Designing a nanobody against ribosomal protein L7ae

The target is 50S ribosomal protein L7ae from Oscillospiraceae: MKNSKRRWRKVNDRLLNFLGLCRRAGKMKIGCDTVIESVELKNAKLVLLANDISENTKKKVISAISGTTYEILDYSKDELSFALGKTCAVLSVEDEGFAKKLSELISNKGGTLND

The starting nanobody, numbered sequentially along its chain: EVQLLESGGGLVQAGDSLRLSCAASGRTRSIRGMGWFRQAPGKEREFVAAIHIRFGDTYYADSVKGRFTISRDNAKNTVYLQMNSLKPEDTAIYYCAALERVTFNSYYNPESYNYWGQGTQVTVSS

Here is the predicted structure of the unmutated complex.
Amino acid sequence: MKNSKRRWRKVNDRLLNFLGLCRRAGKMKIGCDTVIESVELKNAKLVLLANDISENTKKKVISAISGTTYEILDYSKDELSFALGKTCAVLSVEDEGFAKKLSELISNKGGTLND
Amino acid sequence: EVQLLESGGGLVQAGDSLRLSCAASGRTRSIRGMGWFRQAPGKEREFVAAIHIRFGDTYYADSVKGRFTISRDNAKNTVYLQMNSLKPEDTAIYYCAALERVTFNSYYNPESYNYWGQGTQVTVSS
Repeated sequence: MKNSKRRWRKVNDRLLNFLGLCRRAGKMKIGCDTVIESVELKNAKLVLLANDISENTKKKVISAISGTTYEILDYSKDELSFALGKTCAVLSVEDEGFAKKLSELISNKGGTLND
Repeated sequence: EVQLLESGGGLVQAGDSLRLSCAASGRTRSIRGMGWFRQAPGKEREFVAAIHIRFGDTYYADSVKGRFTISRDNAKNTVYLQMNSLKPEDTAIYYCAALERVTFNSYYNPESYNYWGQGTQVTVSS
């Protein structure tokens, strides 16, 4: 990924901006173990993973989140960490409204079967 | 609404290979996973293979592991099932299916799939 395109994407990225809003609203948990706890407490409505999460961490998280819906973002760990101001490869969204809107934004960014 | 169209079925001999295709059309931006199921006469529909569209992670039934390979071509909105070393017990109607939401268990569970194709017949003679 080119640095200039990555930097431009962050500034004008509706999804990253909305993730920031979700965190500021107190509706987000960050980190592998914290997200697993969020699911176990039945607070998590959606789990989000960075696109470069390690295979071991991915398997651990997906297995532990059982019936909770997950999404894989078109962002690296570094891109998420920069946007959110904290090291982030895995996060949970603890509000249904935020979760629904994030899923819509993910669908609209492409990078799925239909591009 | 998503439409799925399978192709590539046919009659082959045991030991042969066959490649199935599933073309997705319509509102496919919502699709997160796709899979293949099969149904032999008088039996329930069973899971064969699935793939996560973005990550490419794959999932297989034990009975086909090592012989079948699921893959994707996102530019063509198509997933494939490469079936090698076919056996008479692989004879079935093969159905393509699509998931809008993925969980740990969703790939294996036909009830989790939102859209289904019409199926393509695969017959393996001995």

Every structure and binding effect described here is computed rather than measured.

Does a variant with R101→G, F104→W and Y107→H, all in CDR3, bind less or more avidly than the starting design? Prediction: far less avidly. In the starting design, R101 rests against target T69, F104 lies over the target's helical I62 and S63, and Y107 hydrogen-bonds to target Y70. The variant cannot be placed reliably, so no single swap can be blamed. The starting design remains the parent, the best so far, on which the next round builds.

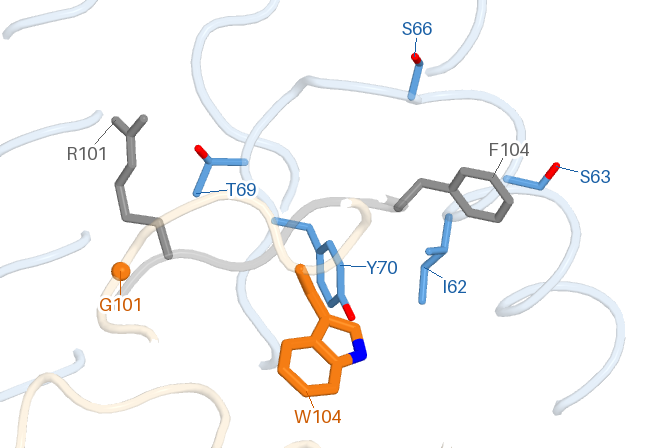
F104→W and R101→G, laid onto the parent's pose near target I62, S63, S66, T69 and Y70, with old side chains gray, new ones orange and target residues blue. The close-ups each come from a single predicted structure, whose polar contacts are dashed; only those that persist from model to model count as bonds in the text.

Does F55→P, in CDR2, give tighter binding than the parent? Prediction: no, weaker. The phenylalanine ring nestles among target N51, I53, K58 and I72, while proline makes no lasting contact, and binder Y107 loses its hydrogen bond too. Proline probably lacks the reach to fill this partly greasy patch.

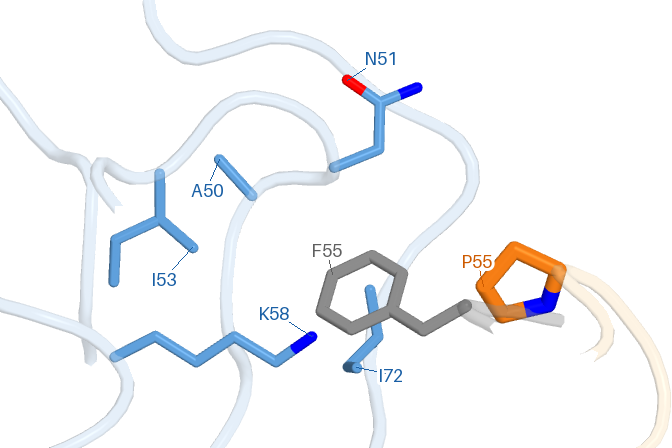
F55→P beside target N51, I53, K58 and I72.

What happens to affinity with T103→S, F104→L and N105→E in CDR3? Prediction: it rises sharply. Serine keeps threonine's contacts with target G67 and T68. Leucine gives up target S63 but keeps I62 and the backbone hydrogen bond to S66. Where asparagine had no steady partner, glutamate hydrogen-bonds to target S66 and lies against G67. That new grip may explain the gain, though the swaps are not separated. All three enter the parent.

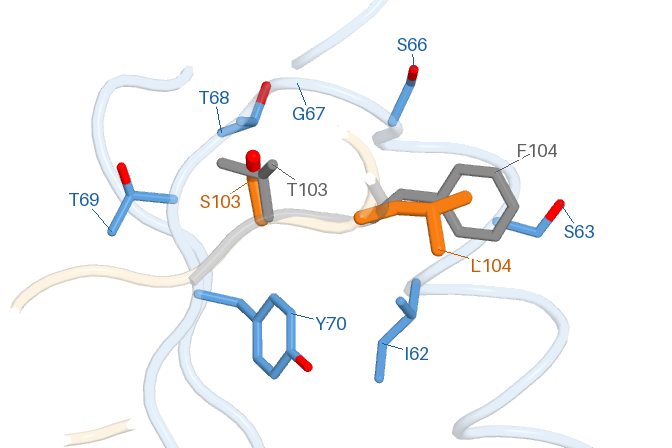
F104→L and T103→S near target I62, S66, G67 and T68.

With Y59→F in CDR2 and Y107→I in CDR3, does the binder hold on less or more avidly? Prediction: less avidly. Position 59 only grazes target Y70 with either ring, but isoleucine cannot make the tyrosine's hydrogen bond to Y70, a plausible cause. Binder R54 also loses a salt bridge to target D74. New hydrogen bonds from binder T28 do not compensate, and the parent stays.

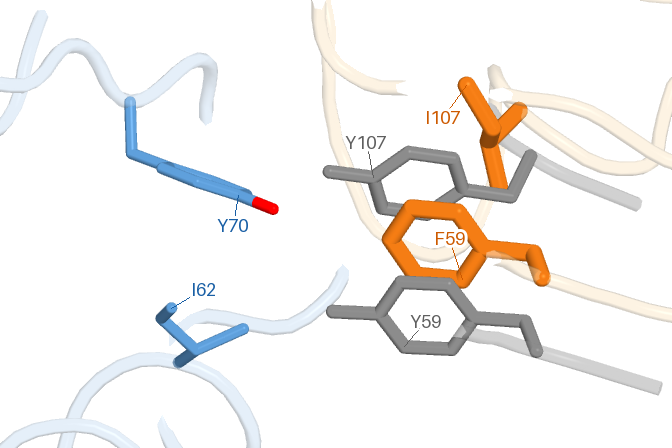
Y59→F and Y107→I near target I62 and Y70.

Does I53→L, in CDR2, tighten binding? Prediction: yes, it does. In the parent, isoleucine only brushes target L113, whereas leucine settles against both T112 and L113. Binder T28 also gains hydrogen bonds to target N114 and D115. The two side chains are equally large and similarly greasy, so the benefit probably comes from shape, with leucine branching farther from the backbone. L53 joins the parent.

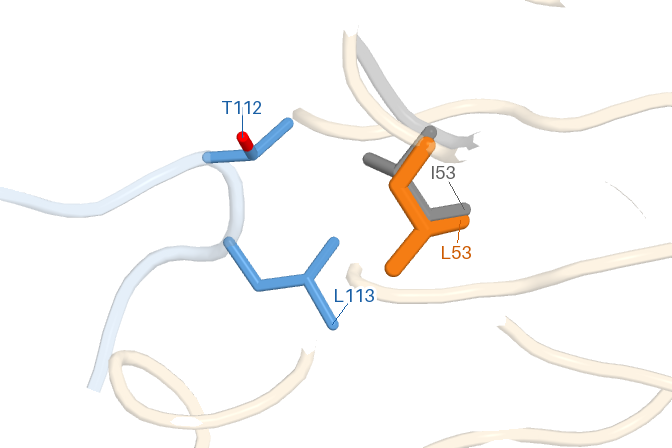
I53→L against target T112 and L113.

How does affinity respond to R54→K in CDR2 with S106→A in CDR3? Prediction: it rises. Arginine leans on target I72 and forms a salt bridge with D74, while lysine only skims that area. Position 106 has no steady contact either way. Binder F55 picks up target I53, but the contacts do not really explain the gain. Both swaps are carried forward.

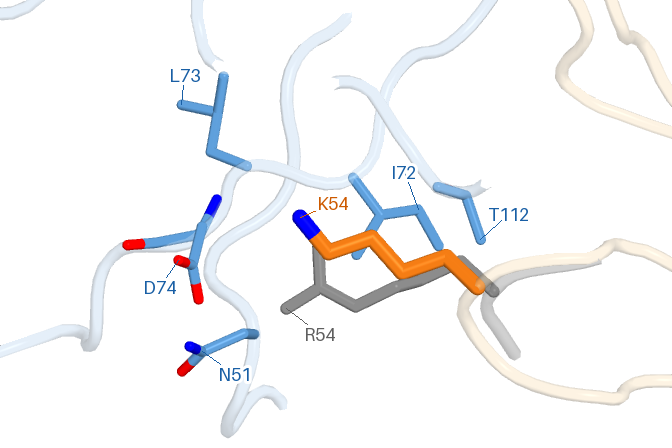
R54→K near target I72, L73, D74 and T112.

Is binding less or more avid with S30→N in CDR1, K54→N and E105→D? Prediction: less avid. N30 gains a hydrogen bond to target S107, N54 rests on target I72, and the shorter D105 bonds to the backbone of target S66 and G67. Binder R32 loses its bond to the backbone of target S103. With so much gained, the contacts leave the decline unexplained. The parent is unchanged.

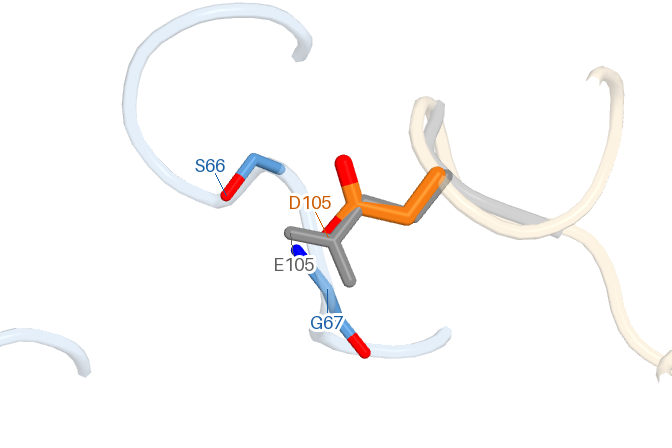
E105→D beside target S66 and G67.

Does combining R29→S in CDR1 with F55→L and Y107→F give a tighter binder? Prediction: no, a weaker one. Serine gives up arginine's salt bridge to target D115. Leucine reaches target K58 and I72 but not N51 or I53. Phenylalanine lacks the hydroxyl for a hydrogen bond to target Y70. Any of these losses could matter, and none of the swaps is kept.

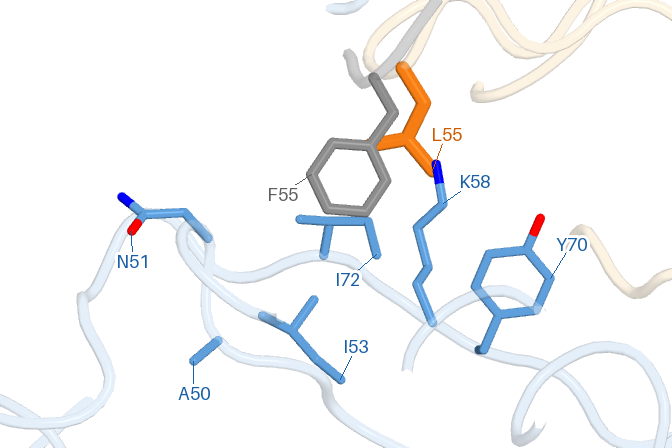
F55→L near target N51, I53, K58 and I72.

What happens to affinity when D57→G in CDR2 joins L104→F and E105→D? Prediction: it falls steeply, and no dependable pose emerges. The parent's D57 forms a salt bridge with target K58, despite sitting near the like-charged E55, and L104 and E105 hold target S66. F104 and D105 have each appeared in posed designs, which casts suspicion on the glycine without isolating it.

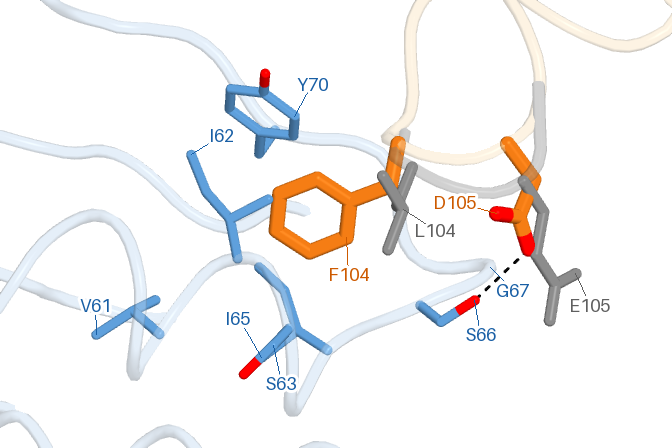
L104→F and E105→D near target I62, S66 and G67.

Does a variant with T28→I in CDR1 and E105→Y bind less or more avidly? Prediction: far less avidly. Threonine touches target L113 and hydrogen-bonds to N114 and D115, but isoleucine, with no hydroxyl, merely brushes L113. Y105 has a backbone bond to target S66 but lacks glutamate's other contacts there. Polar anchors weaken at two separate sites, which may account for the size of the drop.

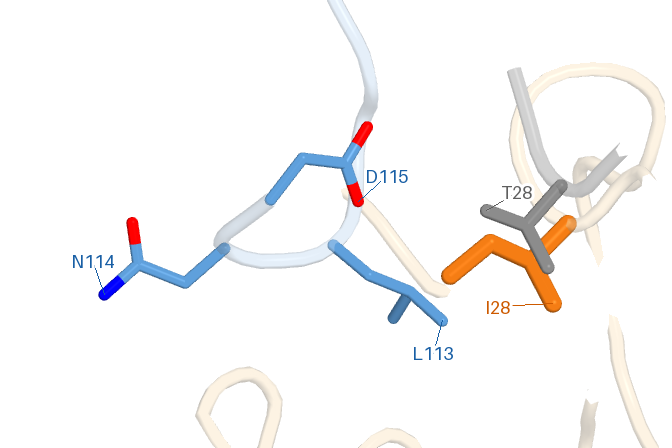
T28→I beside target L113, N114 and D115.

Does T28→H alone bind more tightly than the parent? Prediction: no, less tightly. Histidine keeps the contact with target L113 but loses the hydrogen bonds to N114 and D115, and binder I31 slips off L113. Polarity alone seems insufficient: the target's tail probably suits threonine's compact hydroxyl better than a ring.

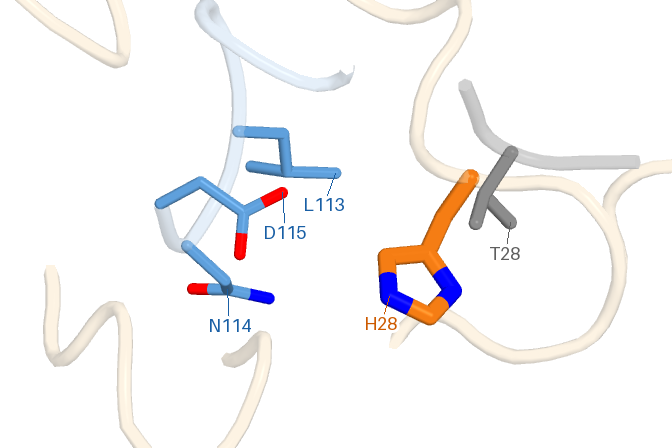
T28→H beside target L113, N114 and D115.

Where does affinity go with F55→E, Y59→Q and S103→I? Prediction: sharply down, with no trustworthy pose. Glutamate puts a charge where the ring met target I53 and I72, and isoleucine adds bulk where serine sat against target G67. Either could be costly. Y59 only grazed target Y70, but its role cannot be separated out.

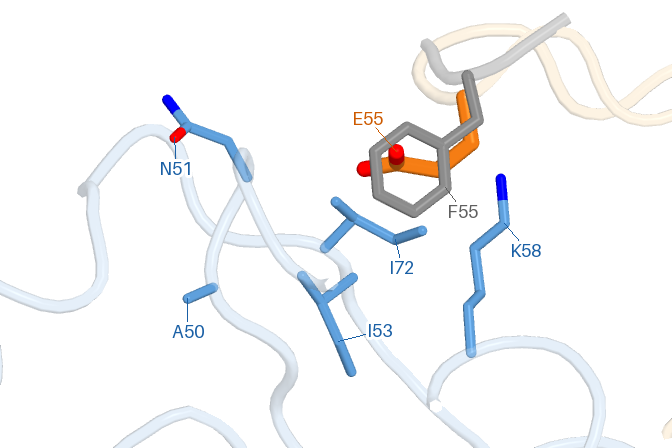
F55→E, laid onto the parent's pose near target N51, I53, K58 and I72.

Do G26→Y and R32→Y in CDR1, together with F55→A, make binding less or more avid? Prediction: far less avid. Position 26 stays peripheral. R32 forms a salt bridge with target E71 and hydrogen-bonds to the target's helical S103 and S107, all of which the uncharged tyrosine gives up. Alanine scarcely reaches the patch that F55 filled. Both losses probably contribute.

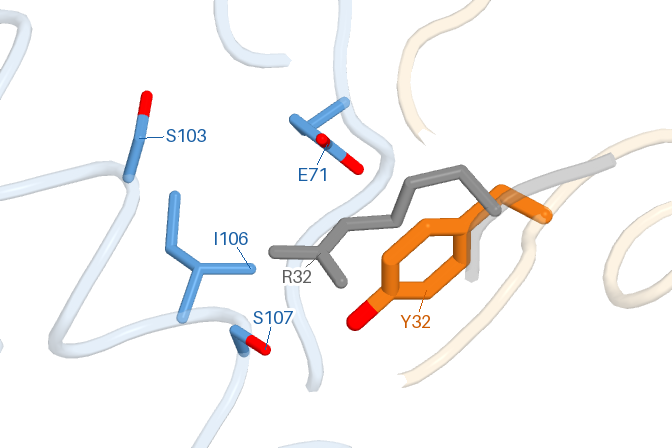
R32→Y near target E71, S103, I106 and S107.

Does L53→D with Y107→Q tighten binding? Prediction: no, it weakens greatly. Aspartate abandons leucine's contacts with target T112 and L113, as might be expected of a charge facing a greasy side chain. Glutamine, though polar, does not take over the hydrogen bond to target Y70. Binder T28 also loses its hold on L113 and D115.

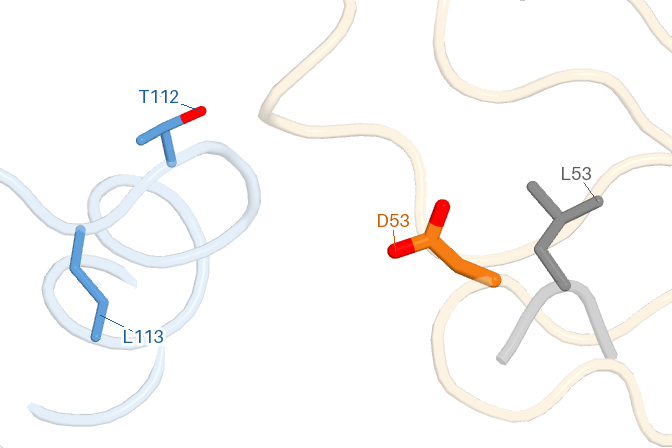
L53→D near target T112 and L113.

What happens to affinity with S30→N alone? Prediction: it holds about steady, and the parent keeps serine. Asparagine turns a glancing contact with target S107 into a hydrogen bond, perhaps one worth little more than the bond to water it replaces. This suggests that the earlier decline with N30 came from its companions, K54→N or E105→D.

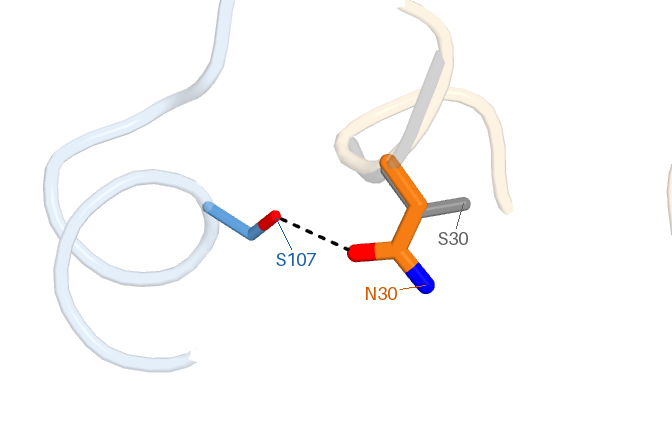
S30→N beside target S107.

Does V102→I, in CDR3, bind less or more avidly? Prediction: far less avidly. Both residues lie against target Y70 and hydrogen-bond with it backbone to backbone. Elsewhere, binder L104 gains target I62 and F55 loses target I53. These small shifts do not explain so large a drop, though the extra carbon may strain a close fit.

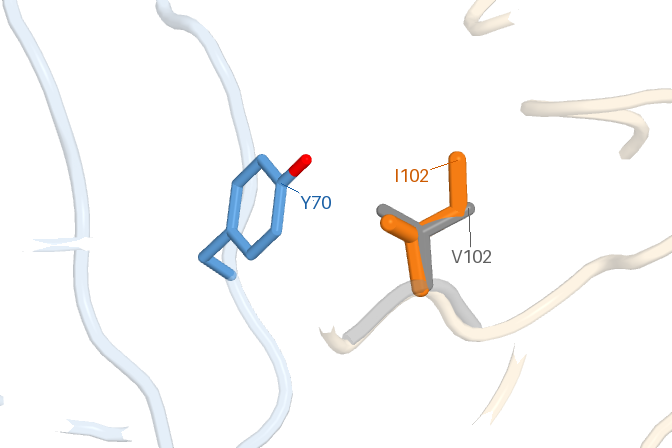
V102→I against target Y70.

Does a variant with T28→A, L53→A and Y59→P bind more tightly? Prediction: no, far less tightly, and its placement is uncertain. The alanines remove threonine's hydroxyl and most of leucine's bulk, both of which engaged the target's tail around L113. Proline may also distort the binder's backbone. The individual effects are unresolved.

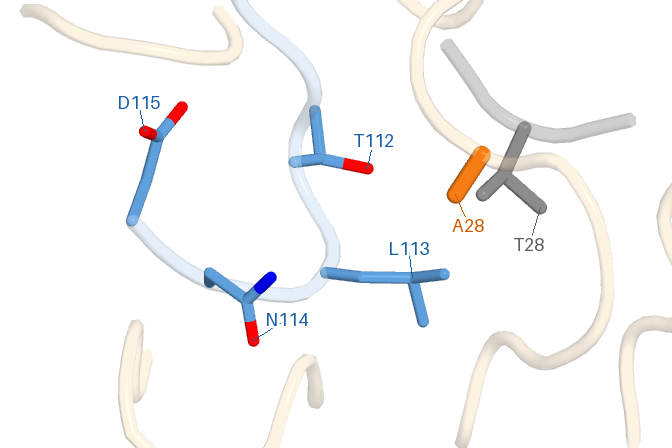
T28→A near target T112, L113, N114 and D115.

The best design overall carries I53→L, R54→K, T103→S, F104→L, N105→E and S106→A. It has a confidently modelled interface and is predicted to bind far better than the start.

Its sequence is: EVQLLESGGGLVQAGDSLRLSCAASGRTRSIRGMGWFRQAPGKEREFVAAIHLKFGDTYYADSVKGRFTISRDNAKNTVYLQMNSLKPEDTAIYYCAALERVSLEAYYNPESYNYWGQGTQVTVSS

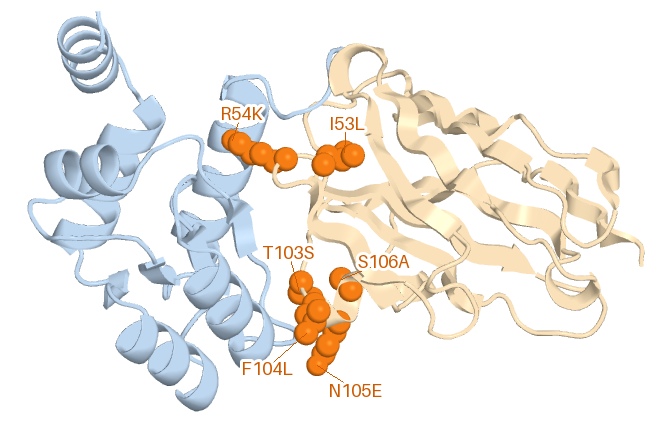
The final complex, with the target pale blue, the binder pale orange and the side chains that differ from the start as orange spheres.

At the target's tail, T112 to D115, the predictions favor leucine at binder position 53 for greasy contact and threonine at 28 for compact hydrogen bonding. At the patch around target I53, K58 and I72, they favor the large ring of F55. Along target S66 to Y70, they favor valine at 102, the S103, L104 and E105 combination, and tyrosine's hydroxyl at 107. Binder R29, R32 and D57 complement target D115, E71 and K58, although the evidence for these charges, as for Y107, comes only from combined swaps.

The predictions argue against proline at 55, histidine at 28 and even the modest step to isoleucine at 102. Less directly, they discourage shrinking or charging 53 and 55, or removing the salt bridges at 29, 32 and 57. An extra hydrogen bond at position 30 brings no expected gain.